Client: The target is a PadR family transcriptional regulator from Streptomyces sp. NBC_01455.
Target sequence: MTNIRLTKPTIAVLEALLAATAEAPAWGLSICRDADLGPGTVYPILDRLAERGWVTSREETGPHPGRPPRRFYELTGAGRQQVKSALQVRRTRRFGMGLAGGAS
Starting binder, a nanobody numbered sequentially along the chain shown: QVQLVESGGRLVQTGGSLRLSCAASGDNLTTYLMGWFRQAPGKEREFVAAIIWKRDKIYYADSVAGRFTISRDNAKNTVALQMNSLKPEDTAIYYCAALAKDPSGRWSDYWGQGTQVTVSS

Modelled complex:
Amino acid sequence: MTNIRLTKPTIAVLEALLAATAEAPAWGLSICRDADLGPGTVYPILDRLAERGWVTSREETGPHPGRPPRRFYELTGAGRQQVKSALQVRRTRRFGMGLAGGAS
Amino acid sequence: QVQLVESGGRLVQTGGSLRLSCAASGDNLTTYLMGWFRQAPGKEREFVAAIIWKRDKIYYADSVAGRFTISRDNAKNTVALQMNSLKPEDTAIYYCAALAKDPSGRWSDYWGQGTQVTVSS
């Protein structure tokens, strides 16, 4: 079983996906905005998450005048559980490490 | 109304250079990101280069890093893509794209019609 390394950029992408709703779904550029990352970072992360089965995507099927169809991304049930567990552990470690490790 | 207009695509030889330009017209947008995507025949559209507007942070795809340079004109919502050391694999339709918020607070992606770049061997 291959583990996904939870780098800061990967965490930011996962948090953007957790915040998405059916009314405000996530797509590549909106994830860039929400994670404050560039497409050259976000798209490879999305590919790896999809390969792992944490994320699925679908192409927009409704009208989209003046632009190409978007690809919407969402967490799978397994992905949601893994993300929530990983963020809780990281939050505990960051709190301790951030306070203790603030020296140069 | 926001419109993106690309220019500069043409036929060039391998090893050549080309400069693409994109101008965004329209008032009252808050631009987050502006940049370039490309689509080669039979392939999916792929990221090339972009600028995060507020932070002036630049990103490149690995396939073009060191060969392409994106820049912006701070007086206008425009971006340029200087493409050097062109290869046949760079042949594609290049699209200018922006992610911006309109005056009503709604985020959307805006795209140009595309400009063809062809690199001959």
Every structure and every effect discussed here is computed, and no binding has been measured.

Client: Start with Y32R/Y59R. Tyr32, in CDR1, packs on the target's Cys32 and Arg33 and hydrogen-bonds to Asp36 and the backbone of Cys32. Tyr59, in CDR2, packs on the target's Gly38. Would this variant bind the target better or worse than the parent sequence?

Consultant: Far worse, by prediction, so the parent sequence stays as it is. The model no longer settles on a trustworthy pose, so neither arginine's contacts can be read. One possible reason is that the swaps add positive charge close to the target's own Arg33.

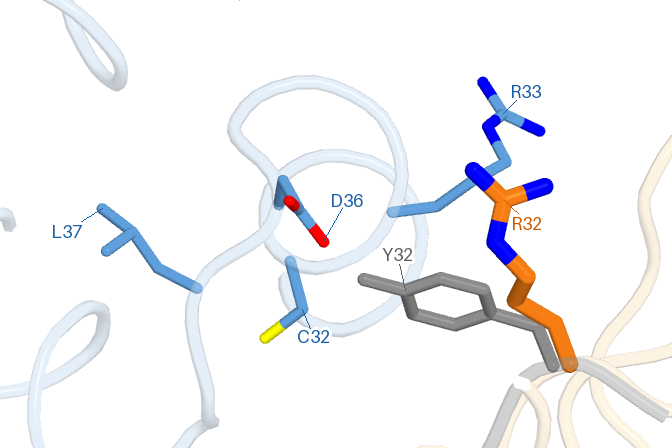
Close-up of Y32R, with the old side chain gray, the new one orange, and the target's Cys32, Arg33, Asp36 and Leu37 blue. Each close-up shows one of several predicted models, with close polar atoms joined by dashes; some don't hold up in repeat predictions, and the text doesn't count them.

Client: Next is A50N/S108K. Ala50, in CDR2, packs on the target's Pro39; Ser108, in CDR3, only grazes Arg70. Is predicted binding lower or higher after these swaps?

Consultant: Lower in the predictions, and the parent sequence is kept. Asn50 still packs on Pro39, but Lys108 finds no lasting contact, and the binder's Tyr32 loses its packing on the target's Cys32. Lysine near Arg70 sets like charge against like, which may contribute.

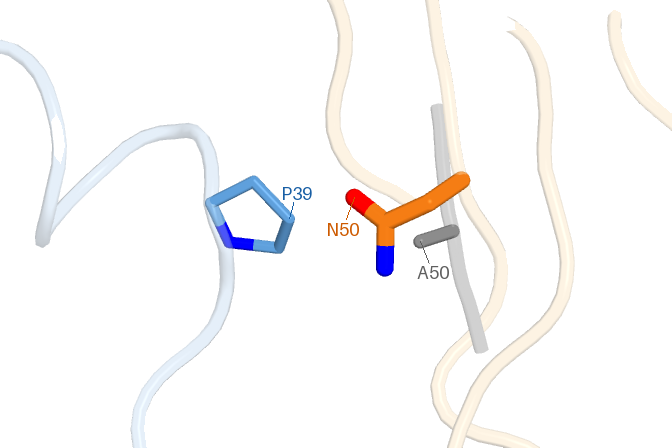
Close-up of A50N beside the target's Pro39.

Client: Now Y32W/W107Y. Tyr32 has the contacts already described, and Trp107, in CDR3, packs on the target's Arg33. True or false: with both swaps, the binder no longer binds as well as the parent sequence?

Consultant: False; it is predicted to bind better, and this variant becomes the parent sequence. Trp32 still packs on the target's Cys32 and Arg33 but gives up the hydrogen bonds, while Tyr107 keeps the packing on Arg33. The binder's Leu99 also gains packing on the target's Trp27. The larger aromatic surface at 32 may repay the lost hydrogen bonds, though the two swaps are not separated.

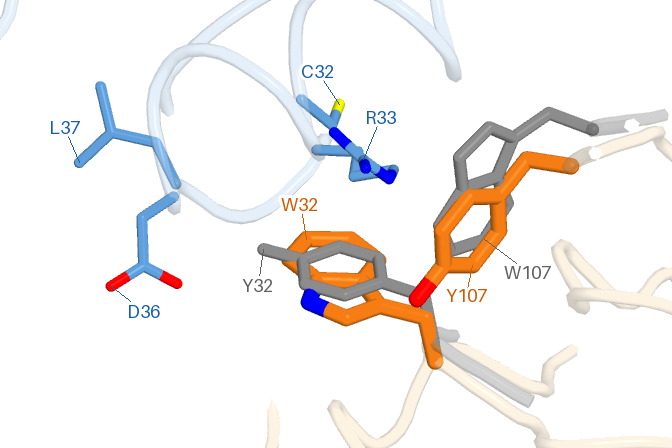
Close-up of Y32W and W107Y with the target's Cys32, Arg33, Asp36 and Leu37.

Client: From that new parent, take W32F/R55L. Trp32 packs on the target's Cys32 and Arg33, and Arg55, in CDR2, forms a salt bridge with Asp36. If we make these swaps, do we lose affinity?

Consultant: Yes, the predicted affinity falls a long way, and the parent sequence stands. Phe32 packs on the same two residues, but Leu55 only brushes Asp36. Leucine has no charge with which to hold an aspartate, so the lost salt bridge is a likely factor; the smaller ring at 32 may be another.

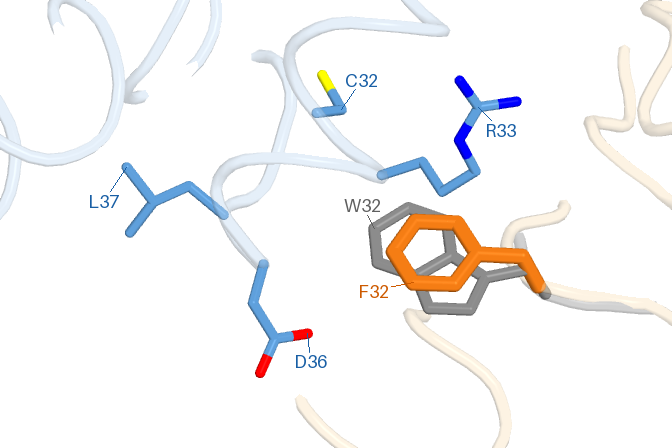
Close-up of W32F with the target's Cys32, Arg33, Asp36 and Leu37.

Client: Then D56G/S108T. Asp56, in CDR2, has no lasting target contact, and Ser108 grazes Arg70. Are these swaps likely to make the binder stickier toward the target?

Consultant: Yes, stickier according to the model, and the variant becomes the parent sequence. Gly56 still touches nothing steadily. Thr108 hydrogen-bonds to the target's Arg70, and the binder's Phe37 now packs on Tyr43. Those added contacts may help, but the share owed to each swap is unknown.

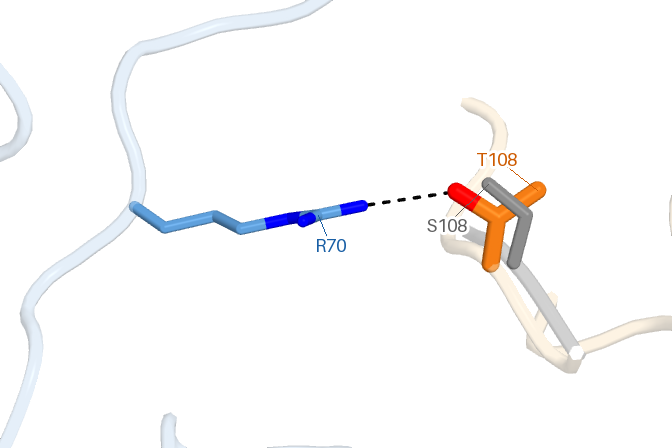
Close-up of S108T beside the target's Arg70.

Client: On to R55K/Y59Q. Arg55 holds its salt bridge with the target's Asp36, and Tyr59 packs on Gly38. Is this variant an improvement over the parent sequence?

Consultant: Yes, a predicted improvement, and it takes over as the parent sequence. Lys55 keeps the salt bridge. Gln59 packs on the target's Gly38 and Gly40 and hydrogen-bonds to Thr41 and the backbone of Gly40. The binder's Ile52 gains packing on Gly38, while Leu99 loses Trp27. Glutamine's polar side chain probably suits this stretch, since it adds hydrogen bonds that tyrosine doesn't make here.

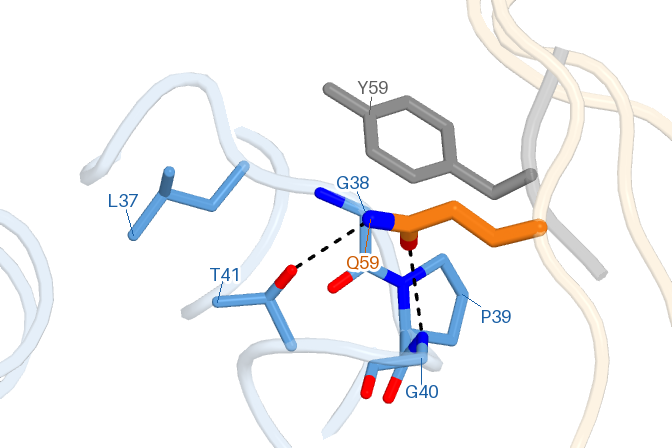
Close-up of Y59Q with the target's Leu37, Gly38, Pro39, Gly40 and Thr41.

Client: What about Q59Y/D109E? Gln59 has the contacts just listed. Asp109, in CDR3, packs on the target's Trp27 and forms salt bridges with Arg67 and Arg70. Better or worse than the parent sequence?

Consultant: Much worse, the predictions say, so the parent sequence remains. Tyr59 is back to packing on Gly38 alone. Glu109 touches Trp27, Arg67 and Arg70 but keeps a salt bridge only with Arg70. The binder's Ala50 and Ile52 also lose their contacts with Pro39 and Gly38. Fewer polar and charged links at both positions fit the drop.

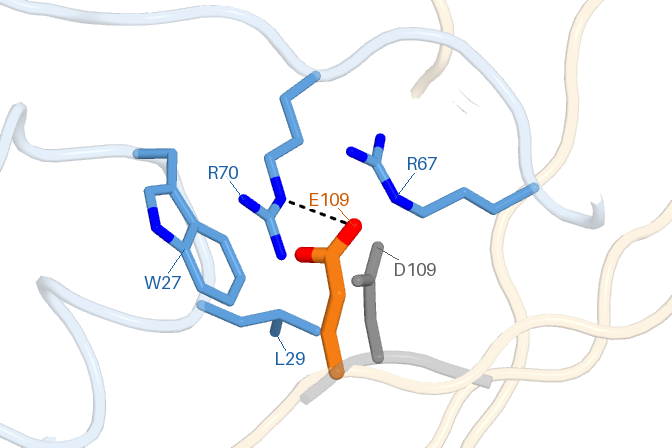
Close-up of D109E with the target's Trp27, Leu29, Arg67 and Arg70.

Client: Try K55R/D109E. Lys55 pairs with the target's Asp36, and Asp109 has the contacts you gave. Does expected binding go up or down?

Consultant: Down, in the model, and the parent sequence is unchanged. Arg55 preserves the salt bridge with Asp36. Glu109 packs on and hydrogen-bonds to Trp27, but again pairs with Arg70 and not Arg67. The binder's Leu99 also loses the target's Leu29. The longer acid may fit less well between the two arginines, though K55R is not ruled out as a cause.

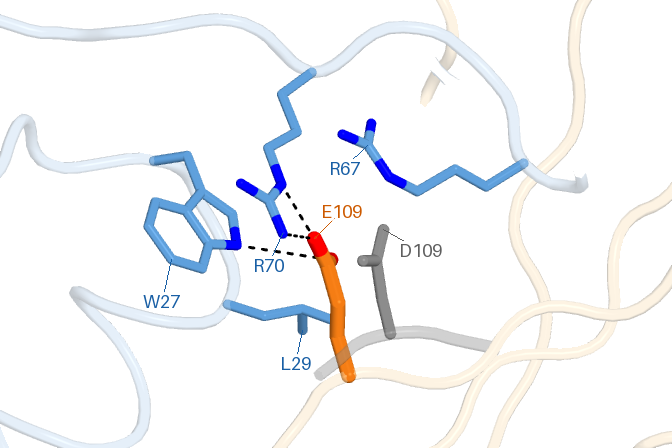
Close-up of D109E, here made alongside K55R, with the target's Trp27, Leu29, Arg67 and Arg70.

Client: Q59N/T108Q next. Gln59 works on the target's Gly38, Gly40 and Thr41; Thr108 now merely grazes Arg70. True or false: the binder no longer binds as well as the parent sequence?

Consultant: False; predicted binding is about the same, and the parent sequence is retained. Asn59 keeps Gly38 and the hydrogen bond to Gly40's backbone but drops Thr41. Gln108 hydrogen-bonds to Arg70. The shorter amide reaches fewer partners, and the new bond at 108 may offset that.

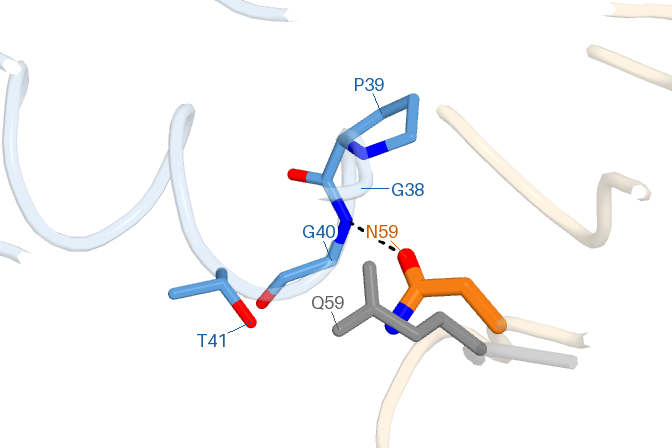
Close-up of Q59N with the target's Gly38, Pro39, Gly40 and Thr41.

Client: Consider L33D/A50H. Leu33, in CDR1, and Ala50 both pack on the target's Pro39. Do we lose affinity?

Consultant: Yes, a large predicted loss, and the parent sequence stays. Asp33 gains a salt bridge with the target's Arg33, and His50 still packs on Pro39, but the binder's Trp32 loses Cys32. Putting a charge where a greasy side chain met proline is a plausible cost that the salt bridge doesn't cover.

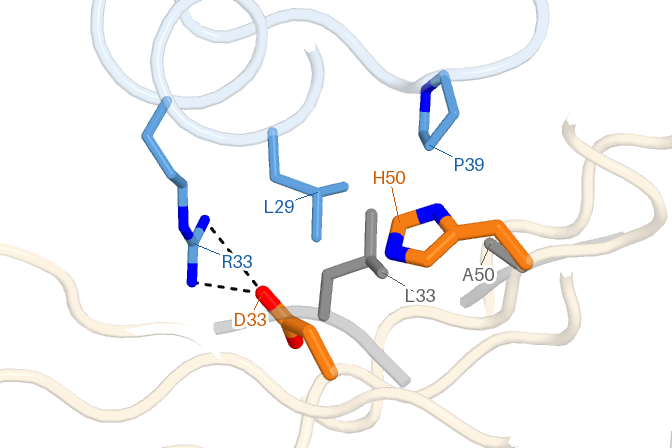
Close-up of L33D and A50H with the target's Leu29, Arg33 and Pro39.

Client: And A50M/Q59T? Ala50 packs on the target's Pro39, and Gln59 has its packing and hydrogen bonds. Is the binder likely to become stickier?

Consultant: No, less sticky by prediction, so the parent sequence holds. Met50 still packs on Pro39, but Thr59 only skims Gly38, Pro39 and Gly40, and Ile52 loses Gly38. Threonine is shorter than glutamine, which may explain the missing hydrogen bonds.

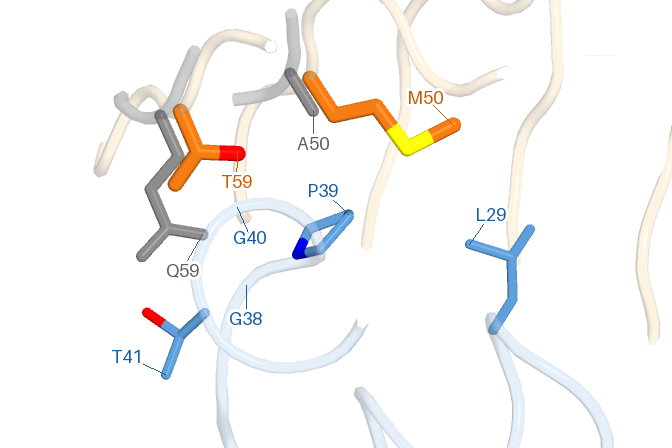
Close-up of Q59T and A50M with the target's Leu29, Gly38, Pro39, Gly40 and Thr41.

Client: A50S/T108I, then. Ala50 packs on the target's Pro39, and Thr108 grazes Arg70. Is that an improvement over the parent sequence?

Consultant: No, the model puts it on par, and the parent sequence is kept. Ser50 still packs on Pro39 and Ile108 still just grazes Arg70, though the binder's Ile52 loses Gly38. Serine is nearly as small as alanine, which probably explains why it is tolerated.

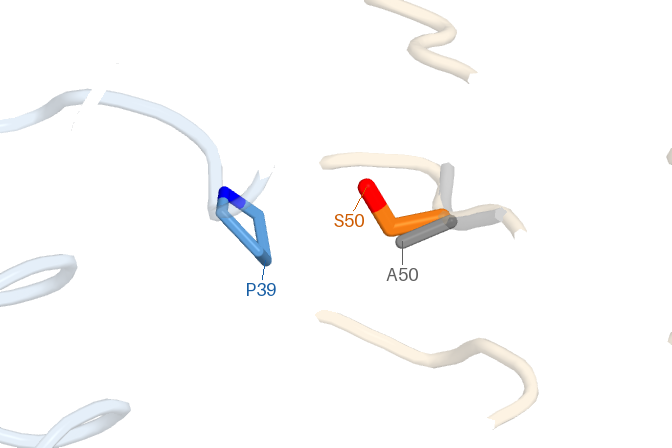
Close-up of A50S beside the target's Pro39.

Client: Next, L33V/A50K. Both old residues pack on the target's Pro39. Better or worse than the parent sequence?

Consultant: Far worse in the predictions, and the parent sequence stays put. No reliable pose emerges, so the new contacts are unknown. A long, charged lysine in place of a small alanine is a reasonable suspect, but the valine can't be cleared.

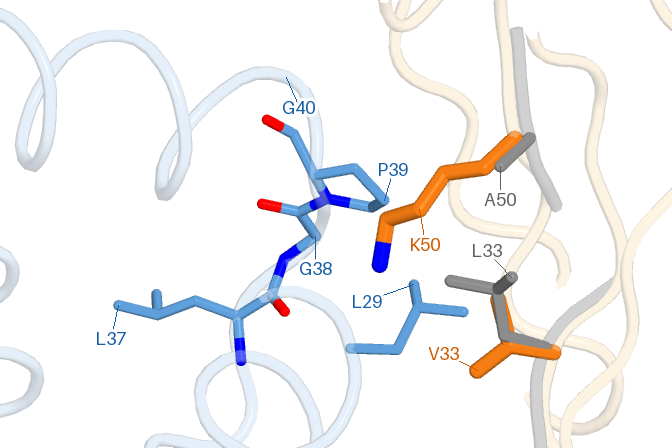
Close-up of A50K and L33V, laid onto the earlier design's pose, with the target's Leu29, Leu37, Gly38, Pro39 and Gly40.

Client: Now W32T/D109N. Trp32 packs on the target's Cys32 and Arg33; Asp109 packs on Trp27 and pairs with Arg67 and Arg70. Is binding lower or higher?

Consultant: Much lower, as modelled, and the parent sequence survives. Thr32 makes no lasting contact. Asn109 keeps Trp27 and a hydrogen bond to Arg70, but both salt bridges go. Losing the aromatic surface and the negative charge together fits a large drop.

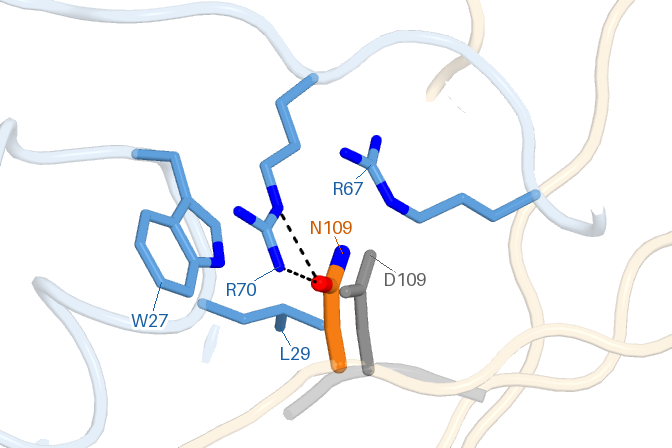
Close-up of D109N with the target's Trp27, Leu29, Arg67 and Arg70.

Client: I52F/Y107V? Ile52, in CDR2, packs on the target's Gly38, and Tyr107 packs on Arg33. True or false: the binder no longer binds as well as the parent sequence?

Consultant: False; the prediction is essentially level, and the parent sequence is not replaced. Phe52 still packs on Gly38. Val107 packs on Arg33 and hydrogen-bonds to it through its own backbone. Lys55 loses its salt bridge with Asp36, while the binder's Glu44, Asp109 and Trp111 gain contacts with Arg71, Trp27 and Leu29. These gains may balance the loss.

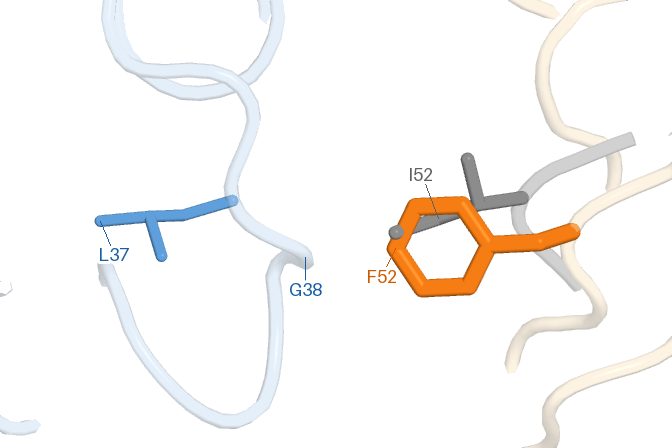
Close-up of I52F with the target's Leu37 and Gly38.

Client: And L99A/D109N? Leu99, in CDR3, packs on the target's Leu29 and Arg33, and Asp109 has its usual contacts. Do we lose affinity?

Consultant: Yes, a steep predicted loss, leaving the parent sequence in place. Ala99 makes no lasting contact, and Asn109 packs on Trp27 and Leu29 but no longer engages either arginine. New packing by the binder's Glu44, Tyr95 and Trp111 doesn't make up for it. Alanine is probably too small to replace leucine here.

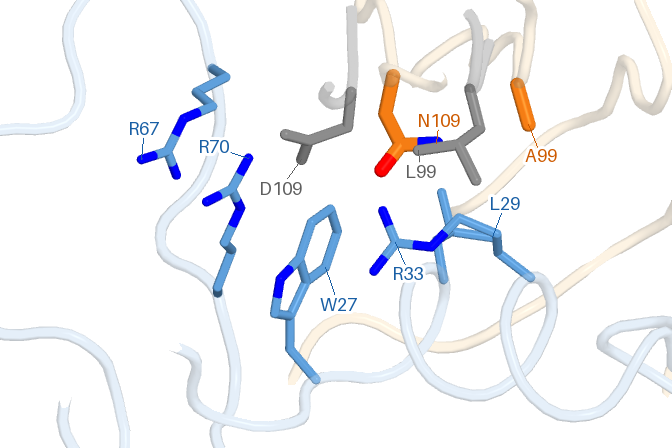
Close-up of D109N and L99A with the target's Trp27, Leu29, Arg33, Arg67 and Arg70.

Client: Which design stands best overall?

Consultant: The R55K/Y59Q variant, which also carries Y32W/W107Y and D56G/S108T. It is predicted to bind far better than the starting sequence.
Best design: QVQLVESGGRLVQTGGSLRLSCAASGDNLTTWLMGWFRQAPGKEREFVAAIIWKKGKIQYADSVAGRFTISRDNAKNTVALQMNSLKPEDTAIYYCAALAKDPSGRYTDYWGQGTQVTVSS

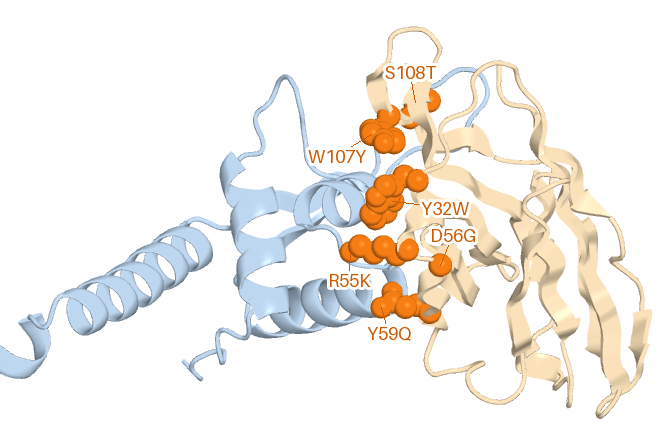
The whole final complex, target pale blue and binder pale orange, with side chains that differ from the start as orange spheres.

Client: So what does this target want from a binder?

Consultant: The predictions favor a large aromatic at 32, with tryptophan the best tried, against the target's Cys32 and Arg33. They favor leucine at 33 and 99 for greasy packing, and a small residue at 50, alanine or serine, beside Pro39. Position 59 suits glutamine or asparagine, which hydrogen-bond near Gly40; tyrosine, threonine and arginine all appear in weaker variants. Position 109 favors aspartate, facing Arg67 and Arg70; glutamate and asparagine each appear only in losing variants. A positive residue at 55 can pair with Asp36, though one variant loses that pairing and holds level. Positions 107 and 108 look more forgiving, but lysine at 108 appears in a weaker variant.

What to avoid is added positive charge at 32, 50, 59 or 108, a charge at 33, and trimming 32 or 99. Since the swaps come in pairs, these remain leanings for single positions, not proofs.